Target, the eukaryotic DNA-binding protein HU: MDLQTISKKQLVAEVAQTVEMTQKDAGAVIDEFIRLIGKYLSENKEVSIPKFGLFHNSLRGARTMKNLKTGQMYTASPVYVPILRFYDGIKEEINQSLKPEQPQ

Starting binder, a nanobody (VHH) of 119 residues: QVQLVESGGGLVQAGGSLRLSCAASGSIIRTNATGWYRQAPGKQRELVATIFFLDFTIYADSVKGRFTISRDNAKNTVYLQMNSLKPEDTAVYYCRHLQTEGETILQYWGQGTQVTVSS

This is the structural model for those sequences.
């Protein structure tokens, strides 16, 4: 199954046409949105968009790993992992549109 | 192919109400934007209201609090409830649907319905 990837440029064009602005202005708004998400995640804050989802960090603790090439054990440092958790409303809308086939 | 048919326009006195309907024939992709535009004599067409995925909405400042856009996906119909109408709301109201096919954004327009608000 070949999945189509929609580019940022195409998203900008669709936003611009939908809300009646130039692509330059729509692009600036989208860039600022992305910047603000990154800013608040870097401050370990959450961004909630009603009906859509929650941007937040998950902390992965230190863990023991094995180097697959050398076989040596090492400790991987804790890291924050950015996460988007979709709310139920968007999941329901997606499944109403796609209607996945039943497994056999 | 999508065809859009507006209805519900007419003559109404200031302060009155009208409800416009935009019925679509054919398959509408419900995640795409559908909205209402208007064009008054001697003016450029302007956005009135748009409804998006998850029922997010946008309104022109001039109609906020007076107009409400909504939709009924089972009927493939988008509505514009217009309350507290003013003479400056007089215009031809058009329904527009955007539909993305591949990398192309298609616009579908209805024929328009006249709304006339007498003082």
């Amino acid at each position: 199954m070949d999945l189509q990837t929609i580019s940022k440029k195409q998203l900008v064009a669709e936003v611009a046409q939908t809300v009646e602005m130039t692509q330059k202005d729509a692009g600036a708004v989208i860039d600022e949105f992305i910047r603000l998400i990154g800013k608040y995640l870097s401050e370990n804050k959450e961004v909630s968009i009603p009906k859509f989802g929650l941007f937040h960090n998950s902390l992965r603790g230190a863990r023991t790993m094995k180097n697959l090439k050398t076989g040596q054990m090492y400790t991987a440092s804790p890291v924050y992992v950015p996460i988007l958790r979709f709310y139920d409303g968007i999941k329901e809308e997606i499944n109403q549109s796609l209607k996945p086939e039943q497994p056999q | 192919q999508v065809q859009l048919v507006e209805s519900g326009g007419g003559l109404v006195q200031a302060g009155g109400s009208l409800r416009l309907s935009c019925a679509a024939s054919g398959s509408i992709i419900r995640t795409n934007a559908t909205g209402w535009y208007r064009q008054a004599p001697g003016k450029q067409r302007e956005l009135v209201a748009t409804i998006f995925f998850l029922d997010f909405t946008i309104y022109a400042d001039s109609v906020k609090g007076r107009f409400t856009i909504s939709r009924d996906n089972a009927k493939n119909t988008v509505y514009l409830q217009m309350n507290s109408l003013k003479p400056e709301d007089t215009a031809v109201y058009y329904c527009r649907h955007l539909q993305t096919e591949g990398e192309t954004i298609l616009q579908y327009w209805g024929q328009g319905t006249q709304v006339t608000v007498s003082s």

The site has two parts. Binder CDR3 lies along the target helix bearing Q10, E14, Q17 and T18, while binder Y37 and R96 hold target E20 in the following loop. CDR1 and CDR2 reach target K51, F52 and the helix bearing I90 and E93.

All structures are models, and every binding outcome comes from a computed assessment of the interface, not from measurement. Numbering is sequential along each chain, not an antibody scheme. Residues belong to the binder unless marked as the target's.

## Variant 1: T104Y

T104 in CDR3 has no persistent contact with the target. With tyrosine in its place, predicted binding is essentially unchanged, and the starting design remains the current lead. The ring finds no partner either, and Q107 loses its packing against target Q17.

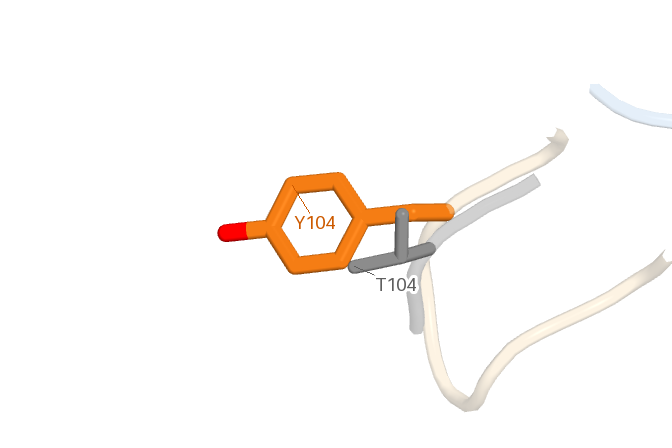
T104Y, with no target residue near enough to draw; close-ups show old side chains in gray, new ones in orange and target residues in blue. Here and below, any dashes link polar atoms that lie close in one sampled model; the discussion ignores those that don't recur across predictions.

## Variant 2: R30S, A33Y, G102H

In CDR1, R30 forms a salt bridge with target E93 and A33 grazes target T18; in CDR3, the G102 backbone hydrogen-bonds to target Q10. Predicted affinity is lower, and no reliable pose emerges. Serine cannot keep the salt bridge, and the two larger side chains may crowd the interface.

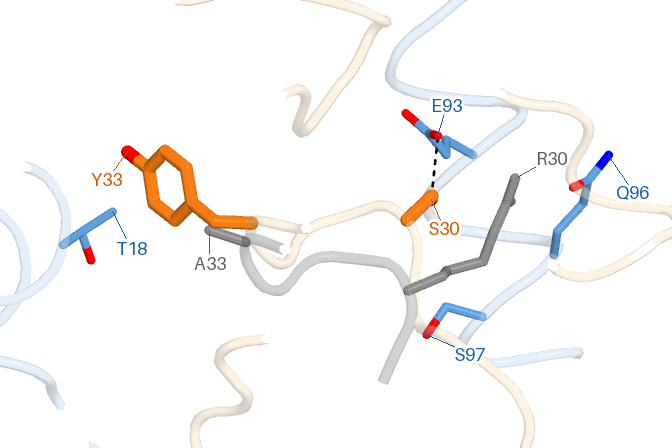
R30S and A33Y with target T18, E93, Q96 and S97.

## Variant 3: T31I, T100R, I105Q

T31 in CDR1 brushes target S97. In CDR3, T100 hydrogen-bonds to target E14, and I105 rests against target A13, E14 and Q17. The modelled interface improves, making this the current lead.

R100 forms a salt bridge with target E14, Q105 lies against the same glutamate, and I31 lightly touches target I94 and S97. E103 gains contact with target Q4, while packing is lost between F53 and target I90, and from L98 and Q107 to target Q17. The new charge pair is a plausible cause, though no mutation is isolated.

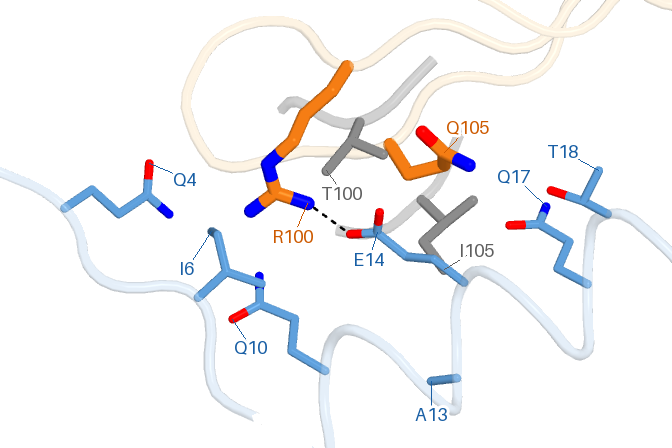
I105Q and T100R with target Q10, A13, E14, Q17 and T18.

## Variant 4: F52T, L54Y, R100Y

In CDR2, F52 contacts target T18, and L54 sits against target K51 and F52, with a backbone hydrogen bond to the lysine. R100 pairs with target E14. The calculation strongly disfavors the variant and cannot place it with confidence. Losing the charge pair while reshaping CDR2 may disturb both parts of the site.

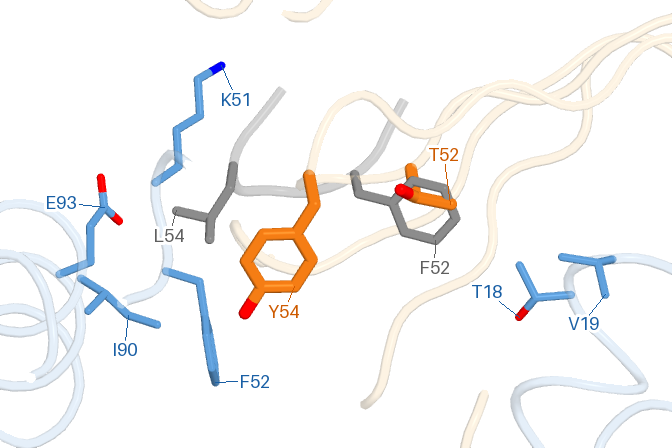
L54Y and F52T with target T18, V19, K51, F52, I90 and E93.

## Variant 5: R30S, R100T, Q105R

R30 engages target E93 and Q96, while R100 and Q105 both meet target E14. Predicted binding is weaker, and the pose is uncertain. Both original arginines lose their ability to pair with glutamate, and an arginine at 105 apparently does not compensate.

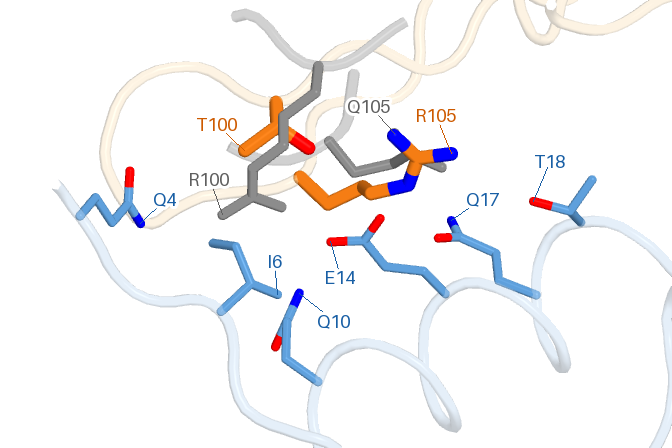
Q105R and R100T with target Q10, E14, Q17 and T18.

## Variant 6: F56N, E103D, Q105I

F56 in CDR2 skims target I49 and P50, E103 contacts target Q4, and Q105 lies against target E14. This combination comes out behind in the prediction. N56 has no lasting contact, D103 only grazes target Q4 and Q10, and I105 regains packing with target A13 alongside E14. Shorter side chains at 56 and 103, or the loss of a polar group at 105, could be responsible.

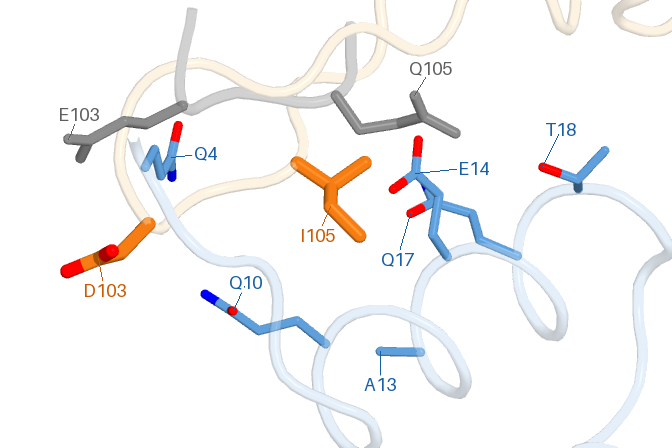
Q105I and E103D with target Q4, Q10, A13, E14 and Q17.

## Variant 7: R30Y, L54S, R96K

R30 pairs with target E93, and L54 contacts target K51 and F52. R96 in CDR3 forms a salt bridge with target E20 and a hydrogen bond to the target T18 backbone. Predicted affinity is much lower, with no dependable pose. Tyrosine lacks the charge, serine lacks the nonpolar bulk, and lysine may not reproduce arginine's hydrogen bonds.

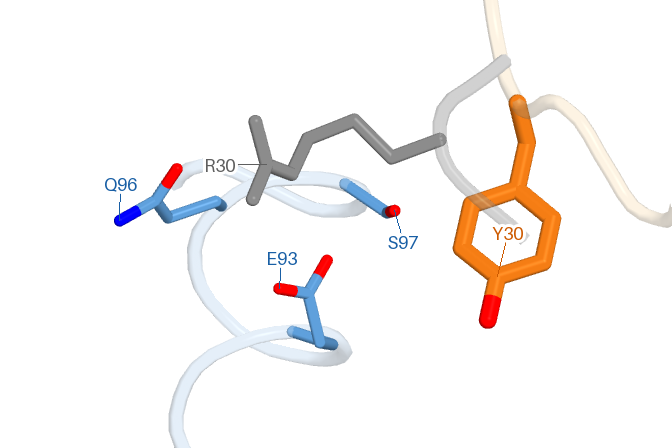
R30Y with target E93, Q96 and S97, the variant laid onto the earlier design's pose.

## Variant 8: R100I, E103Q, Q107Y

Within CDR3, R100 pairs with target E14, E103 contacts target Q4, and Q107 brushes target Q17. The modelled interface deteriorates sharply, leaving the binder's placement unresolved. Removal of the salt bridge is a likely contributor, although the other mutations may share the cost.

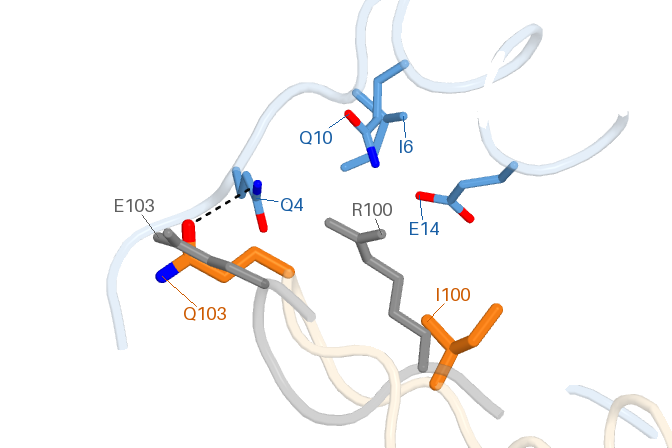
E103Q and R100I with target Q4, I6, Q10 and E14.

## Variant 9: Q107A

Q107 makes only marginal contact with target Q17. Alanine leaves predicted affinity about the same and is not carried forward. It keeps the faint contact, suggesting that the glutamine amide contributes little.

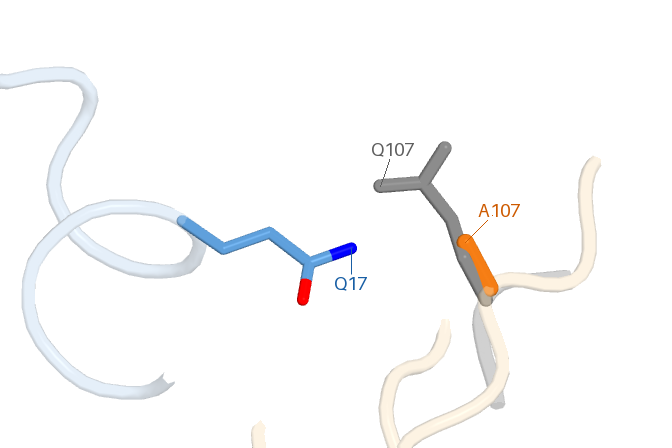
Q107A with target Q17.

## Variant 10: G102D

In the current lead, G102 just reaches target Q4. The aspartate variant comes out level in the prediction and is not retained. D102 has no stable partner, while F56 gains packing against target P50. This position appears to tolerate a small acidic side chain without using it.

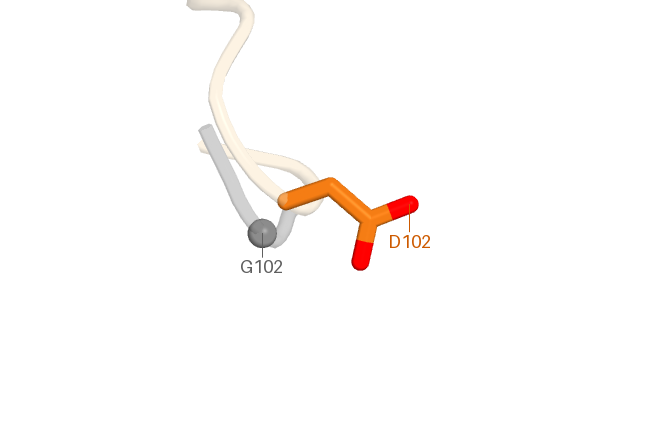
G102D, with no target residue near enough to draw.

## Variant 11: Q105N

Q105 lies against target E14, and asparagine keeps its amide while removing one methylene. Predicted binding is weaker. N105 still contacts target E14, so the contacts do not explain the loss; the shorter reach may position the amide less well along the helix.

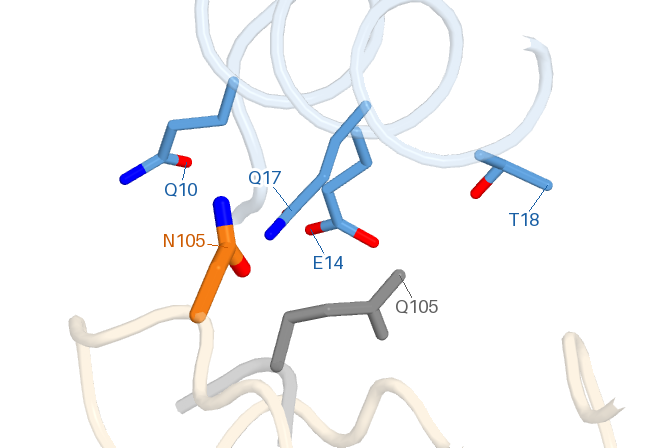
Q105N with target Q10, E14, Q17 and T18.

## Variant 12: D55Y, I58E, E103D

In CDR2, D55 forms a salt bridge with target K51 and I58 rests on target V19; E103 contacts target Q4. The variant falls far behind in the prediction and has no well-defined pose. It removes a charge pair and puts a carboxylate where a valine had a nonpolar partner, either of which could be costly.

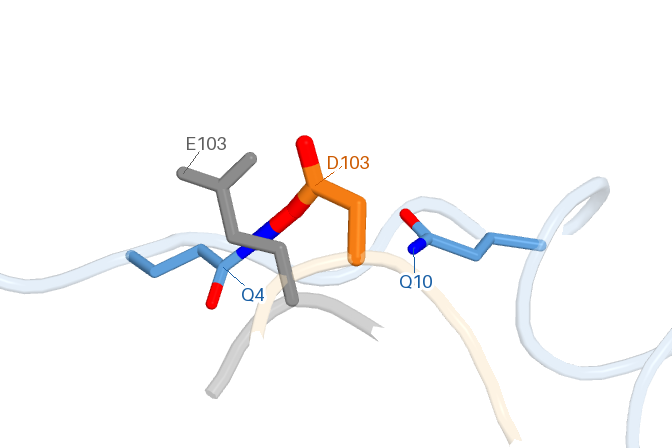
E103D with target Q4 and Q10.

## Variant 13: F52L

Binder F52 presses against target T18. Leucine is favored by the calculation, and this variant becomes the current lead.

L52 itself only grazes target T18. However, F53 regains target I90, L98 regains target Q17, and R100 reaches target I6, while E103 loses its packing with target Q4. The smaller hydrophobic side chain probably lets the surrounding loops settle closer to the target.

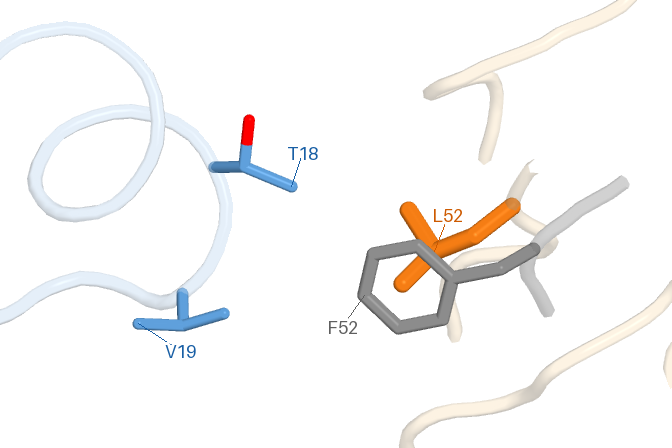
F52L with target T18 and V19.

## Variant 14: F53L, L54H, D55E

F53 and L54 both cover target I90 and E93. L54 also contacts target K51 and F52 and makes backbone hydrogen bonds to target K51 and E93, while D55 only brushes the lysine. Predicted binding is much weaker.

L53 keeps the same partners, E55 forms a salt bridge with target K51, and F56 gains packing with target K51 and F52. H54 hydrogen-bonds to the target G89 backbone but loses target F52, I90 and the earlier backbone bonds. I58 also loses target V19. The added contacts seem a poor exchange for leucine's nonpolar fit.

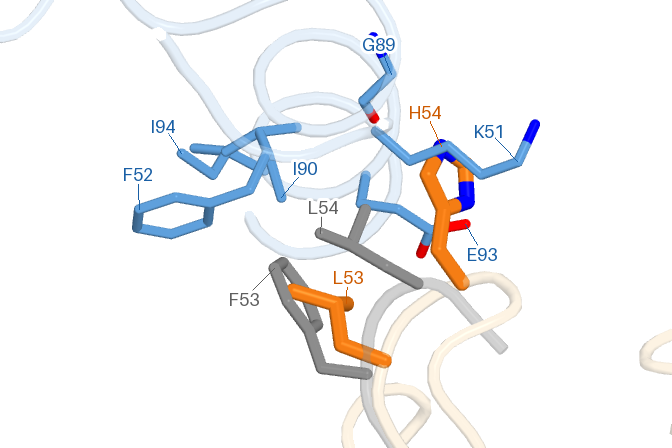
L54H and F53L with target K51, F52, G89, I90, E93 and I94.

## Variant 15: F53R, L54D, Q105F

F53 and L54 share the patch around target I90, and Q105 contacts target E14 and hydrogen-bonds to target Q17. The calculation heavily disfavors these mutations and yields no trustworthy pose. Charged groups probably suit the nonpolar patch poorly, and phenylalanine cannot keep the glutamine's side-chain hydrogen bond.

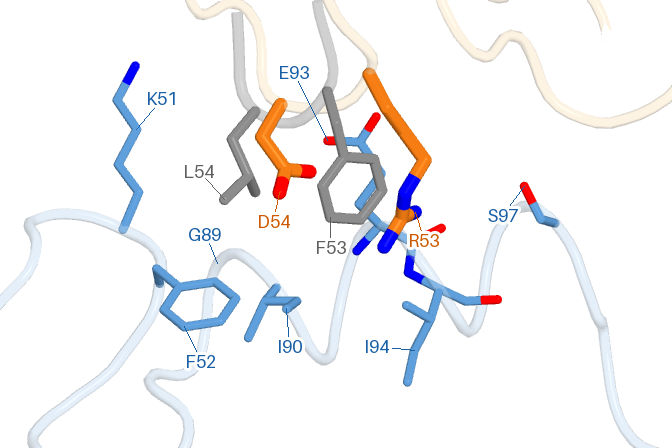
L54D and F53R with target K51, F52, I90 and E93, the variant laid onto the earlier design's pose.

## Variant 16: I28T, T104K, Q107A

Neither I28 in CDR1 nor T104 contacts the target consistently, and Q107 skims target Q17. Predicted affinity is much higher, and all three mutations enter the current lead.

T28 and K104 still have no regular partners, and A107 keeps the faint contact. Q105 gains packing and a backbone hydrogen bond with target Q17, while hydrogen bonds from R30 to target Q96 and from G102 to target Q4 disappear, as does R100's contact with target I6. These shifts do not readily explain so large a gain. Q107A alone was neutral in an earlier lead, so an indirect effect of T28, K104 or the combination, perhaps on loop shape, is plausible.

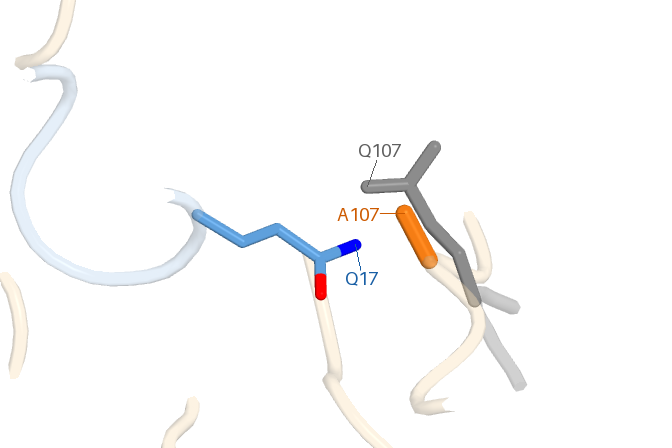
Q107A with target Q17.

## Variant 17: R30Y, A33V, L54V

R30 pairs with target E93, A33 grazes target T18, and L54 contacts target K51, F52, I90 and E93. The modelled interface deteriorates greatly.

Y30 lies against target Q96 and S97 and hydrogen-bonds to the former's backbone, while R71 takes over the salt bridge with target E93. V33 contacts target T18 more fully. V54 loses target F52, and its backbone hydrogen bond moves from target K51 to E93. Valine may be too short here, and the substitute salt bridge may be less useful.

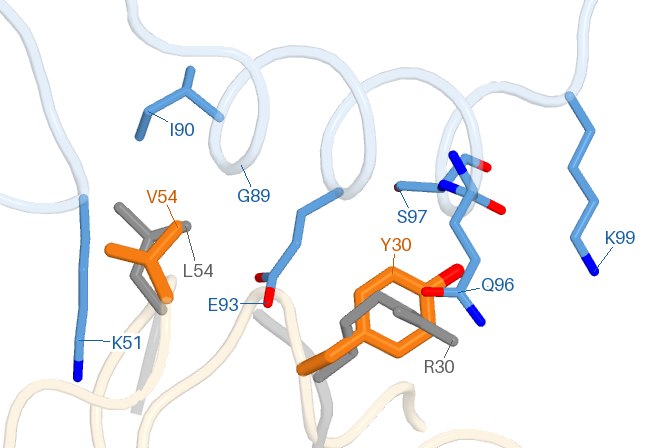
L54V and R30Y with target K51, I90, E93, Q96 and S97.

## Variant 18: D55G, E103G, Q105R

D55 and E103 lightly touch target K51 and Q10, respectively. Q105 contacts target E14 and is hydrogen-bonded to target Q17. Predicted binding is weaker.

G55 loses contact, and G103 keeps its slight one. R105 forms a salt bridge with target E14 and a hydrogen bond to target T18, but abandons target Q17. A second arginine at this glutamate may add little, and the glycines may loosen their loops.

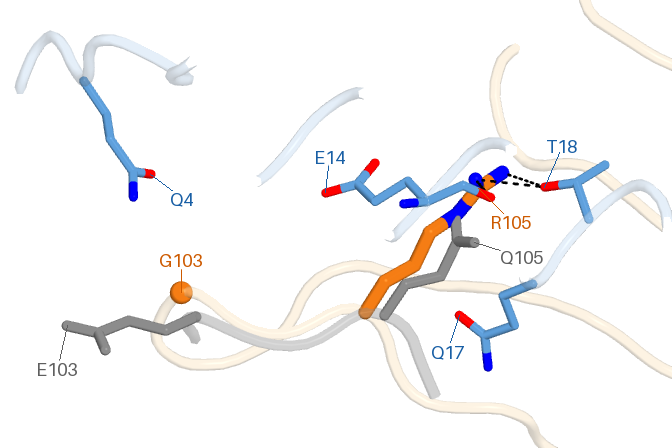
Q105R and E103G with target Q4, E14, Q17 and T18.

## Final design and target preferences

Variant 16 is the best design overall, carrying I28T, T31I, F52L, T100R, T104K, I105Q and Q107A. Its interface is modelled with confidence, and predicted binding is much stronger than at the start.

Final sequence: QVQLVESGGGLVQAGGSLRLSCAASGSTIRINATGWYRQAPGKQRELVATILFLDFTIYADSVKGRFTISRDNAKNTVYLQMNSLKPEDTAVYYCRHLQREGEKQLAYWGQGTQVTVSS

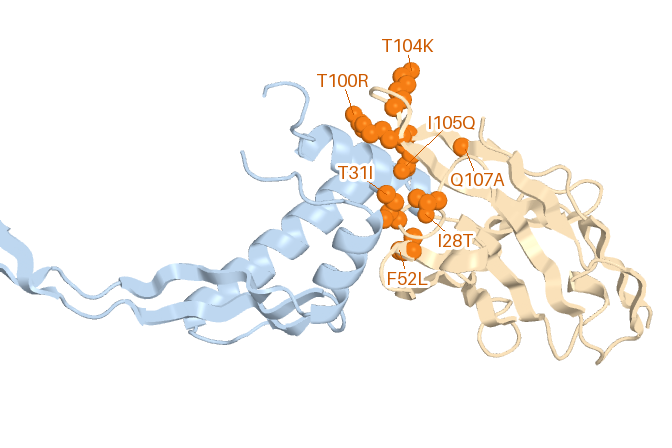
The final complex, with the target in pale blue, the binder in pale orange and side chains that differ from the start as orange spheres.

The predictions favor arginines facing the target's glutamates: R30 at target E93, R100 at target E14, and R96, supported by Y37, at target E20. They also favor nonpolar side chains, with F53 and L54 over target I90, I58 against target V19, and L98 against target Q17 and T18. Every variant replacing one of these arginines, F53, L54 or I58 fares worse, although always with other mutations present; Y37 and L98 are untested.

Single mutations give the clearest guidance: leucine is preferred to phenylalanine at binder position 52, and glutamine to asparagine at 105, where it finally engages target Q17. Positions 102, 104 and 107 tolerate the individual changes tried, and T28, K104 and A107 are favored together for reasons that remain unclear. The predictions argue against stripping the arginines, putting polar or charged groups on the nonpolar CDR2 contacts, or giving up established packing and hydrogen bonds for an extra salt bridge.